Interviewer: A phenylalanine sits on a strand of our target, a MobA/MobL domain-containing protein from Bacillales, in a site it shares with histidines and arginines. Facing it is a 63-residue minibinder.

The target sequence is: MIFAQVISRGKGQSAVASASYRSGERLTDERTGEMKFYRREVQPDTMILAPQNSPEWVRDRERLWNEVEQSEKRKDARLAREINIALPRELSNDQQKELIKNYVQEQFVNKGMIADIAIHRDDKENPHAHVMLTTREISADGFGPKNRDWNKKEMLEQWREEWANHANKALEKEGIQ

The starting binder is: EDDEEPPESVEELLERAIRYLREHGNPPSWVVDIVGPQAEALGVSAEELVARAREALRERERR

Predicted structure:
């Protein structure tokens, strides 16, 4: 199961606060000067995936989301898209990580998004991933324009279909189903 | 580039949590995590908000 939401400054949200909450890391929001930290009982598995032409700093979570915040000038800016994904409990932790990594690379990163993945296992009955996605194109020079194609309605249906395909293949590979 | 949305109130966040519980089922930890950052920004407990959402959903389903 998968569902998507937008992280919006206009709703009072912050990309830095969201990334801190998801990762369990202490992150400083440079725009406000506030330090964000939300302790978790089970430390999340985290990773950042980025297109090949991305600058080195995109792999630093604090720098990444502060650069996102700085690139958005409007008080009501969309800061990120977040995809929320339930992981198959039948898979091991490492199998879950490989599954989500391959899916995110294929469906988002190969299209030009940077993805910040956090896997939460506090509830053993519901391992799940939060995937924060950038909304602007990235190059060696940093963030460029918004990409409107990433907002299209048929994208969500494709993401759901491809998740089912990836998840089923991973389960079949392990002899589960 | 017009992404204008009104600020989300505590009541609107509660409605969103109810919708998530109805559409994506239980367990509550899933929904607590999703609404957590905004609940913190609004100064409310995400756990209490979701507990309220679960009660409200049960009430609506019983009539």
């Amino acid at each position: 199961m998968i569902f998507a939401q937008v992280i919006s400054r206009g709703k009072g949200q912050s990309a830095v606060a969201s990334a801190s909450y998801r990762s369990g890391e202490r992150l400083t929001d440079e725009r406000t000067g506030e330090m964000k930290f939300y302790r978790r009982e089970v430390q999340p598995d985290t990773m950042i995936l980025a297109p090949q032409n991305s600058p080195e700093w995109v792999r630093d979570r604090e720098r990444l989301w502060n650069e996102v915040e700085q690139s958005e000038k409007r008080k009501d800016a969309r800061l990120a898209r977040e995809i929320n994904i339930a992981l198959p409990r039948e898979l091991s932790n490492d199998q879950q990580k490989e599954l989500i990594k391959n899916y995110v690379q294929e469906q988002f990163v190969n299209k030009g998004m940077i993805a910040d993945i956090a896997i939460h296992r506090d509830d053993k009955e519901n391992p799940h991933a939060h995937v924060m996605l950038t909304t602007r194109e990235i190059s060696a020079d940093g963030f460029g324009p918004k990409n409107r194609d990433w907002n299209k309605k048929e994208m969500l249906e494709q993401w759901r279909e491809e998740w089912a395909n990836h998840a089923n293949k991973a389960l079949e590979k392990e002899g589960i189903q | 580039e017009d992404d204008e949305e009104p600020p989300e109130s505590v009541e609107e966040l509660l409605e969103r949590a109810i919708r998530y519980l109805r559409e994506h089922g239980n367990p509550p930890s899933w929904v607590v995590d999703i609404v957590g950052p905004q609940a913190e920004a609004l100064g409310v407990s995400a756990e209490e908000l979701v507990a309220r959402a679960r009660e409200a959903l049960r009430e609506r389903e019983r009539r």

How do they meet?

Designer: Every structure and every effect on binding here comes from computation, not experiment. That phenylalanine, the target's F3, touches the binder's first two helices. The second helix also reaches the target's Y21, R22 and H128, while the binder's acidic N-terminal loop lies near the target's K11 and R78.

Interviewer: True or false: the binder substitutions H24->L and P37->L strengthen binding.

Designer: True, predicted binding improves. On the first helix, L24 rests against the target's M1 and F3 as histidine did, and plausibly suits those nonpolar neighbours better. On the second, L37 keeps proline's contacts with the target's S18, Y21 and R22 and adds I7. Either could be responsible, and both carry forward.

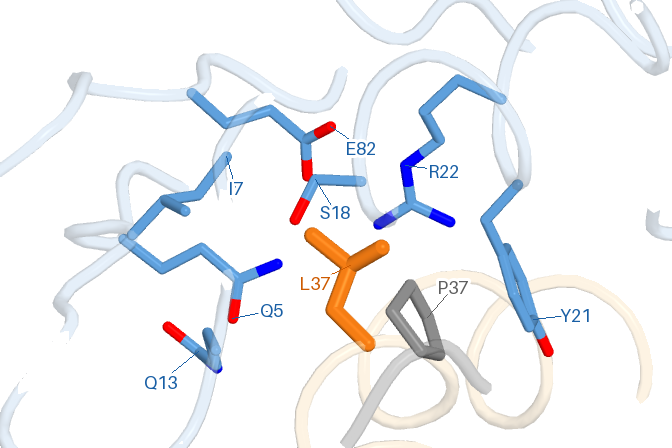
P37->L beside the target's I7, S18, Y21 and R22, with the old side chain gray, the new one orange and target residues blue. These views use one predicted model apiece and draw its polar contacts as dashes; the discussion ignores those that don't recur across predictions.

Interviewer: Does E4->I with W30->E improve binding, or is it a liability?

Designer: It's a large predicted liability. W30, on the second helix, lies against the target's M1, F3, N84, I85, A86 and H128; glutamate keeps only H128. A charge probably suits this largely nonpolar patch poorly, although the loop substitution also costs a salt bridge to the target's R74.

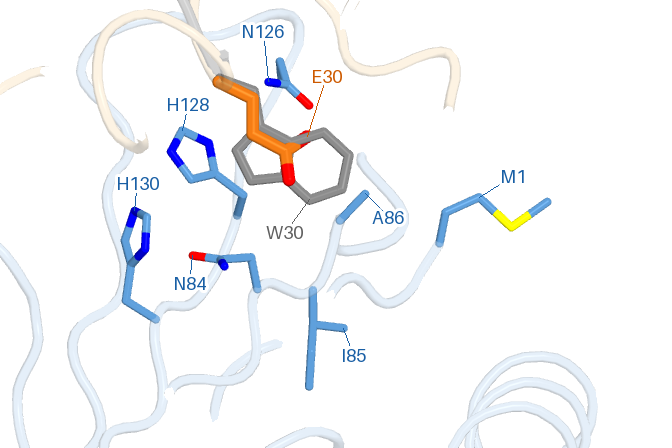
W30->E among the target's N84, I85, A86 and H128.

Interviewer: What do G36->S and Q38->S do to binding?

Designer: They sharply weaken it in the model, leaving no reliable placement for the binder. Both sit on the second helix, where Q38 hydrogen-bonds to the target's Q13 and K11 backbone, and G36 grazes the target's Y21. Serine may be too short at 38 or intrusive at 36.

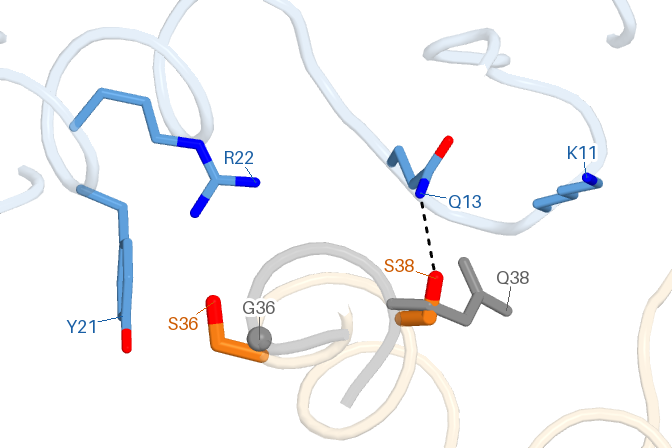
Q38->S and G36->S near the target's K11, Q13, Y21 and R22.

Interviewer: In the model, do W30->F and L37->P tighten or loosen the complex?

Designer: They tighten the modelled complex. F30 keeps tryptophan's target partners except M1, while the restored proline touches the target's Y21 and R22. The binder's D33 now also leans on the target's H128, so the smaller ring may let the helix seat better. Both substitutions join L24 in the best design so far.

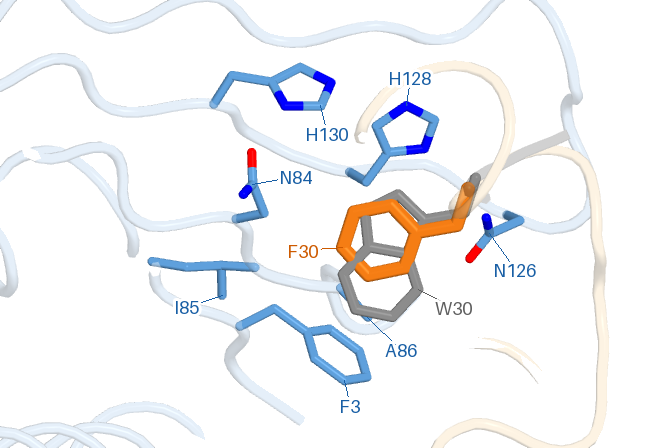
W30->F amid the target's F3, N84, I85, A86 and H128.

Interviewer: True or false: D2->N with L24->R strengthens binding.

Designer: False; predicted binding gets weaker. Loop position 2 only brushes the target either way. R24 reaches the target's A86 and hydrogen-bonds to its N126 but leaves F3, and the binder's D3 loses its salt bridge to the target's R78. The new contacts apparently don't repay those losses.

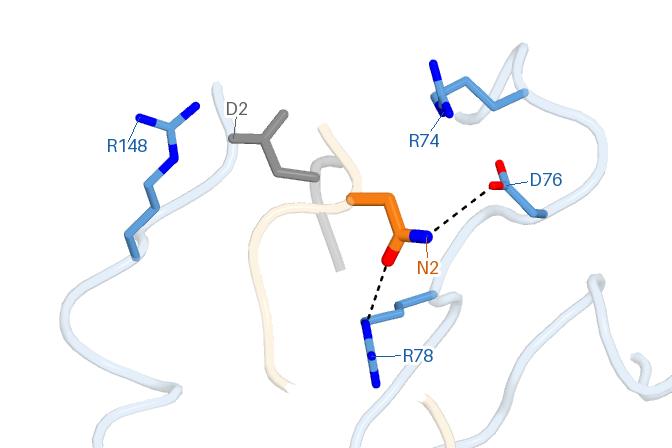
D2->N near the target's R74, R78 and R148.

Interviewer: Are F30->L and P37->Y an improvement or a liability?

Designer: A severe predicted liability, with no dependable bound structure. Leucine lacks the flat ring that F30 sets against the target's F3 and H128, and tyrosine may be too bulky where proline meets the target's Y21 and R22. This trial can't separate the two.

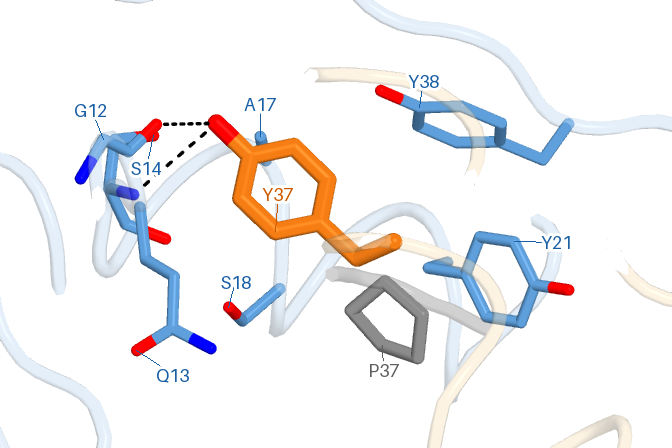
P37->Y beside the target's Q13, S18, Y21 and Y38.

Interviewer: What do R16->A and I34->M do to binding?

Designer: They weaken predicted binding. Alanine removes the first helix's hydrogen bond from R16 to the target's Q5. On the second helix, M34 still touches the target's F3 and N84 but loses a backbone hydrogen bond to its R22. Either loss could matter.

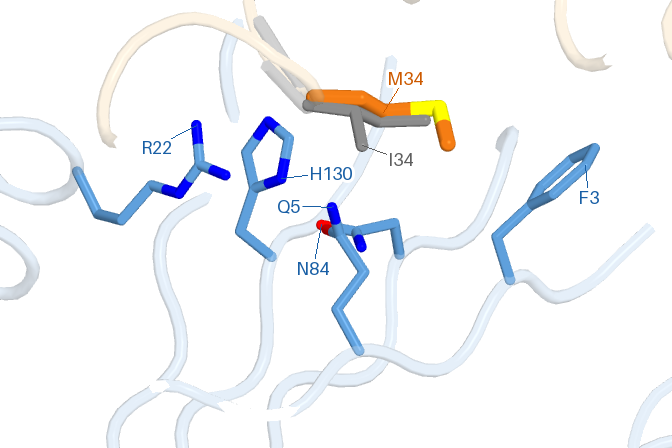
I34->M among the target's F3, Q5, R22 and N84.

Interviewer: Do E23->A and V44->I tighten or loosen the modelled complex?

Designer: Neither; it is predicted to hold about as well. Alanine on the first helix touches the target's F3 as glutamate did, suggesting the charge is dispensable. Loop position 44 has no lasting target contact with either side chain. Neither substitution is kept.

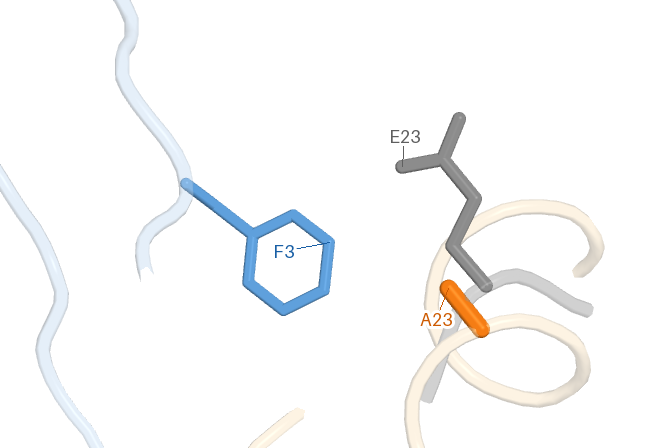
E23->A beside the target's F3.

Interviewer: True or false: E4->F with F30->W strengthens binding.

Designer: False; computed binding weakens. The binder's F4 gains contact with the target's A4 and a backbone hydrogen bond to its V6, but the loop loses salt bridges to the target's R78 and R148. Tryptophan here misses the target's F3 and N84, which hints that a larger ring needn't fit better.

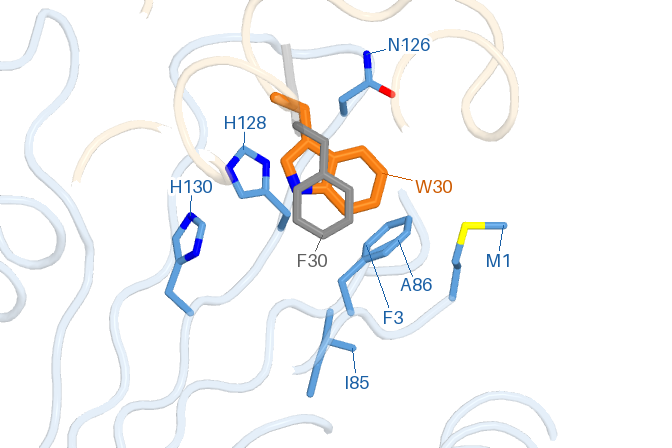
F30->W amid the target's F3, I85, A86 and H128.

Interviewer: Do F30->Y and I34->Y improve binding, or are they a liability?

Designer: They're a major liability in the model, which can't place the binder with confidence. F30 and I34 lie a helical turn apart, sharing the target's F3 and N84. An added hydroxyl at one and a bulky ring at the other may overfill that space.

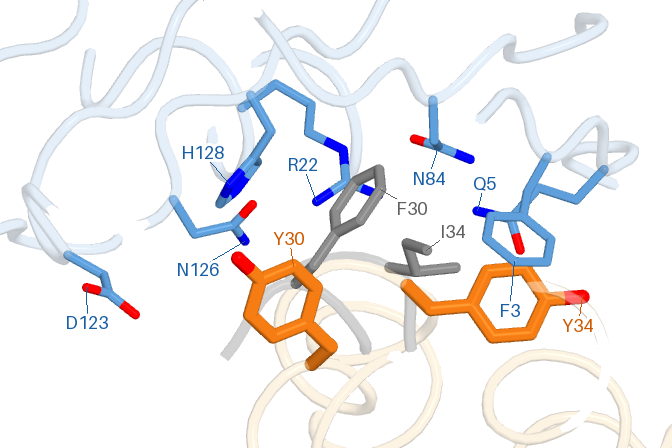
F30->Y and I34->Y, laid onto the earlier design's pose, near the target's F3, N84 and H128.

Interviewer: What happens to binding with E8->K and F30->L?

Designer: It is predicted to fall steeply, and the bound arrangement is uncertain. Loop residue E8 touches the target's K11, so lysine could be repelled. Both trials with L30 fare badly, suggesting that the aromatic ring matters, though neither changes it alone.

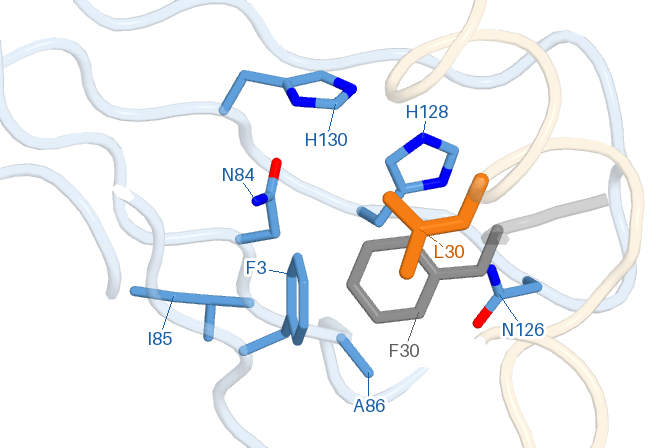
F30->L among the target's F3, N84, A86 and H128.

Interviewer: Do I34->S and Q38->Y tighten or loosen the complex?

Designer: They greatly loosen the modelled complex, and the binder shifts. Serine keeps the target's F3 but gives up its N84 and R22. Y38 lies against the target's Q5 and Q13 and bonds to its V6 backbone, losing glutamine's hydrogen bonds to the target's K11 and Q13. The original pair probably holds the helix in position.

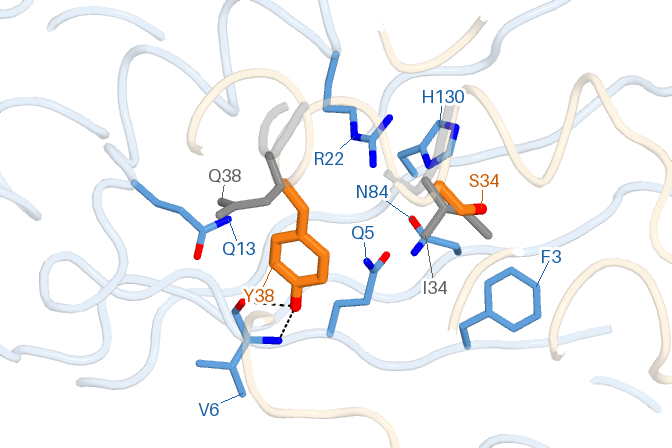
I34->S and Q38->Y near the target's F3, Q5, V6, Q13 and N84.

Interviewer: True or false: E5->R with D33->L strengthens binding.

Designer: False; predicted binding is far weaker, with no trustworthy pose. D33 forms a salt bridge with the target's R40 and hydrogen-bonds to its H120 and H128, which leucine's side chain cannot do. In the loop, arginine puts a positive charge where E5 paired with the target's R78.

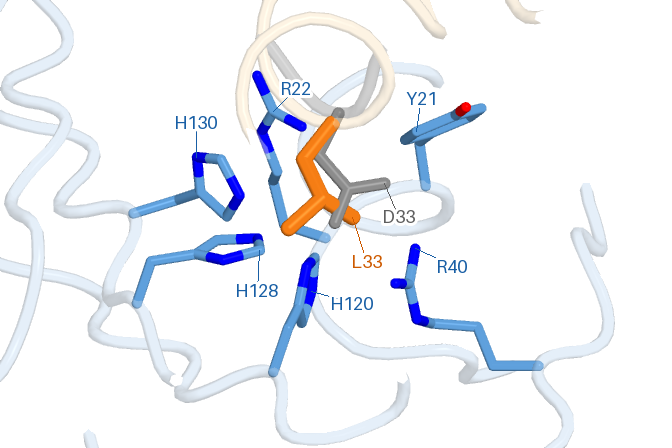
D33->L, laid onto the earlier design's pose, beside the target's R40, H120 and H128.

Interviewer: Does D3->E with P27->A improve binding, or is it a liability?

Designer: It improves predicted binding, though the contacts don't explain why. E3 keeps the salt bridge to the target's R78 but not to its R148. A27, in the loop between the helices, only skims the target's N126, where proline sat closely, and F30 loses touch with the target's F3. Both substitutions enter the best design so far.

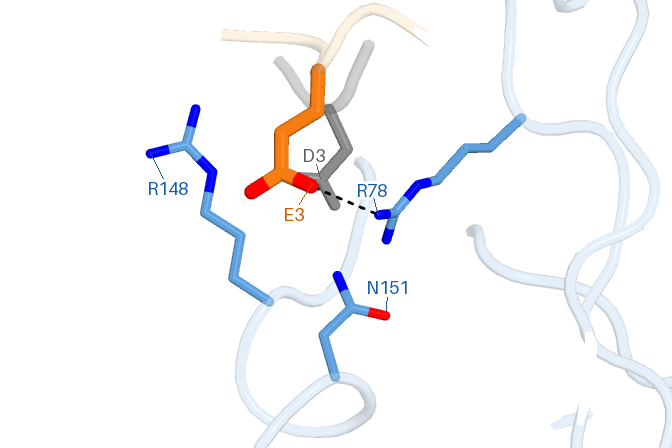
D3->E near the target's R78, R148 and N151.

Interviewer: What do P37->E and E40->M do to binding?

Designer: They weaken it greatly in the model. E37 gains hydrogen bonds to the target's S18 but leaves its R22, which also loses backbone hydrogen bonds from the binder's D33 and I34. A turn along, M40 keeps glutamate's contacts with the target's Y21 and Y38. The disturbance around R22 is a plausible cause.

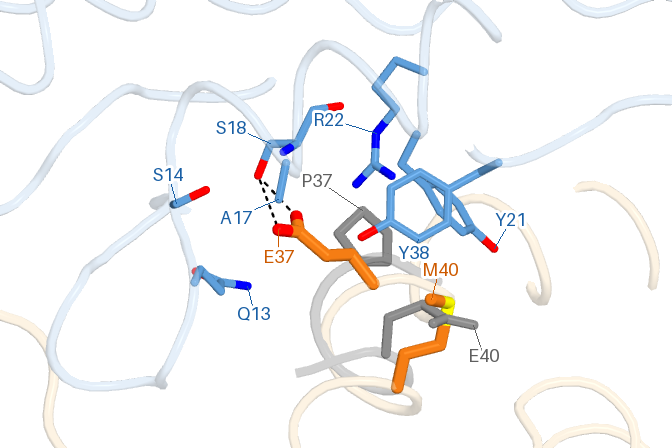
P37->E and E40->M beside the target's S18, Y21, R22 and Y38.

Interviewer: In the model, do V32->L and D33->A tighten or loosen the complex?

Designer: They loosen the predicted complex. Position 32 hardly reaches the target's Y21 either way. A33 retains the backbone hydrogen bond to the target's R22 and still touches its H128, but the salt bridge and both histidine hydrogen bonds disappear. That points to the missing carboxylate.

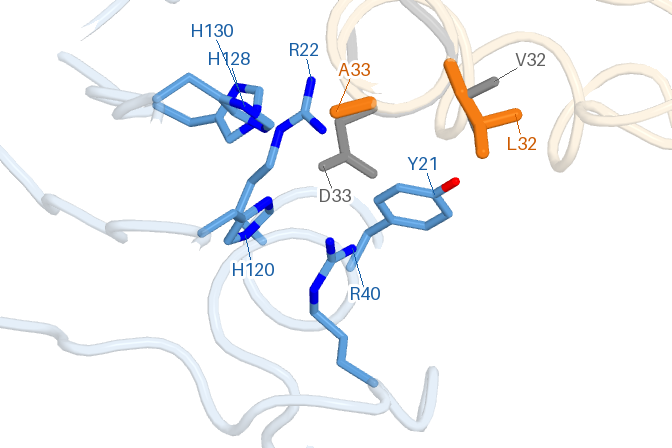
D33->A and V32->L near the target's Y21, R40, H120 and H128.

Interviewer: True or false: E4->K with E8->A strengthens binding.

Designer: False; computed binding is essentially unchanged. K4 gives up a salt bridge to the target's R74 but also removes a like charge beside its D76, perhaps an even trade. A8 still touches the target's K11. Neither is kept.

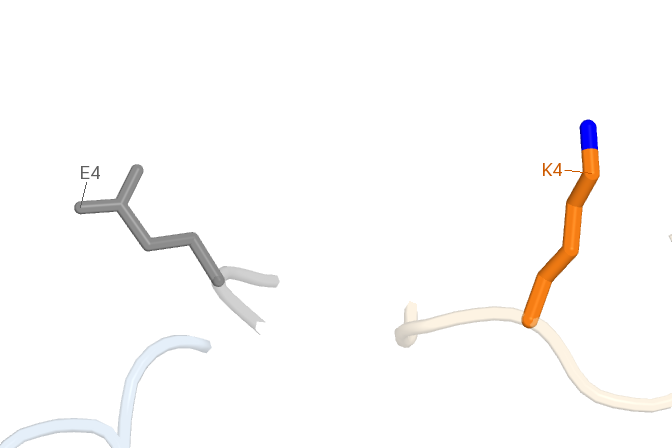
E4->K, with the old binder laid onto the new pose and no target residue close enough to draw.

Interviewer: Are E4->L and I34->F an improvement or a liability?

Designer: A large predicted liability. L4 loses the salt bridge to the target's R74. F34 still meets the target's F3 and N84 but loses the backbone hydrogen bond to its Q5. Since the previous trial tolerates losing that salt bridge, excess bulk at 34 seems the likelier cause.

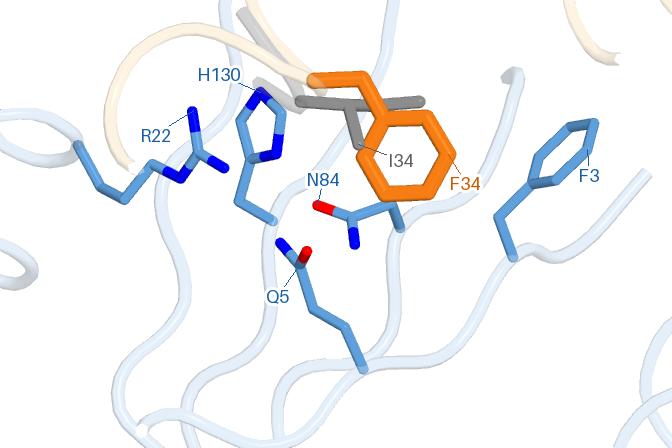
I34->F among the target's F3, Q5, R22 and N84.

Interviewer: Which design comes out best overall?

Designer: The one carrying D3->E, H24->L, P27->A and W30->F, which is predicted to bind far better than the start, with a confidently modelled interface.

Its sequence is: EDEEEPPESVEELLERAIRYLRELGNAPSFVVDIVGPQAEALGVSAEELVARAREALRERERR

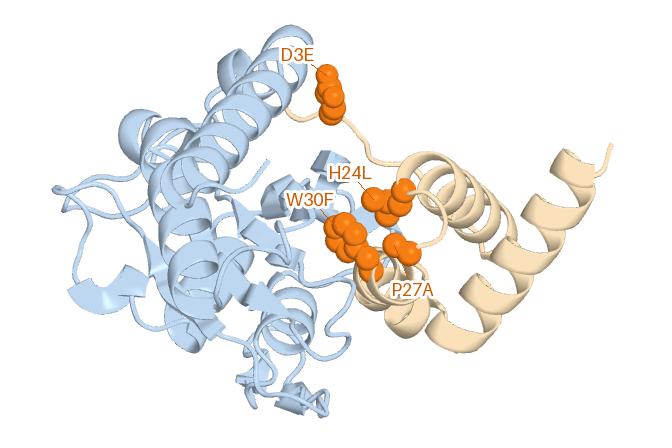
The whole final complex, with the target pale blue, the binder pale orange and side chains that differ from the start as orange spheres.

Interviewer: So what does this target want from a binder?

Designer: The substitutions come in pairs, so each position's preference is an inference. The predictions favor a closely fitted nonpolar centre: leucine at 24 against the target's M1 and F3, phenylalanine at 30 against its N84, I85, A86 and H128, and isoleucine at 34 against its F3 and N84.

Around that, they favor aspartate at 33 for the target's R40 and histidines, proline or possibly leucine at 37 for its Y21 and R22, glutamine at 38 for its K11 backbone and Q13, and an acidic loop near its R78. They disfavor charge at 24, 30 or 37, losing the ring at 30, aromatic bulk at 34, and giving up the hydrogen bonds of D33 or Q38.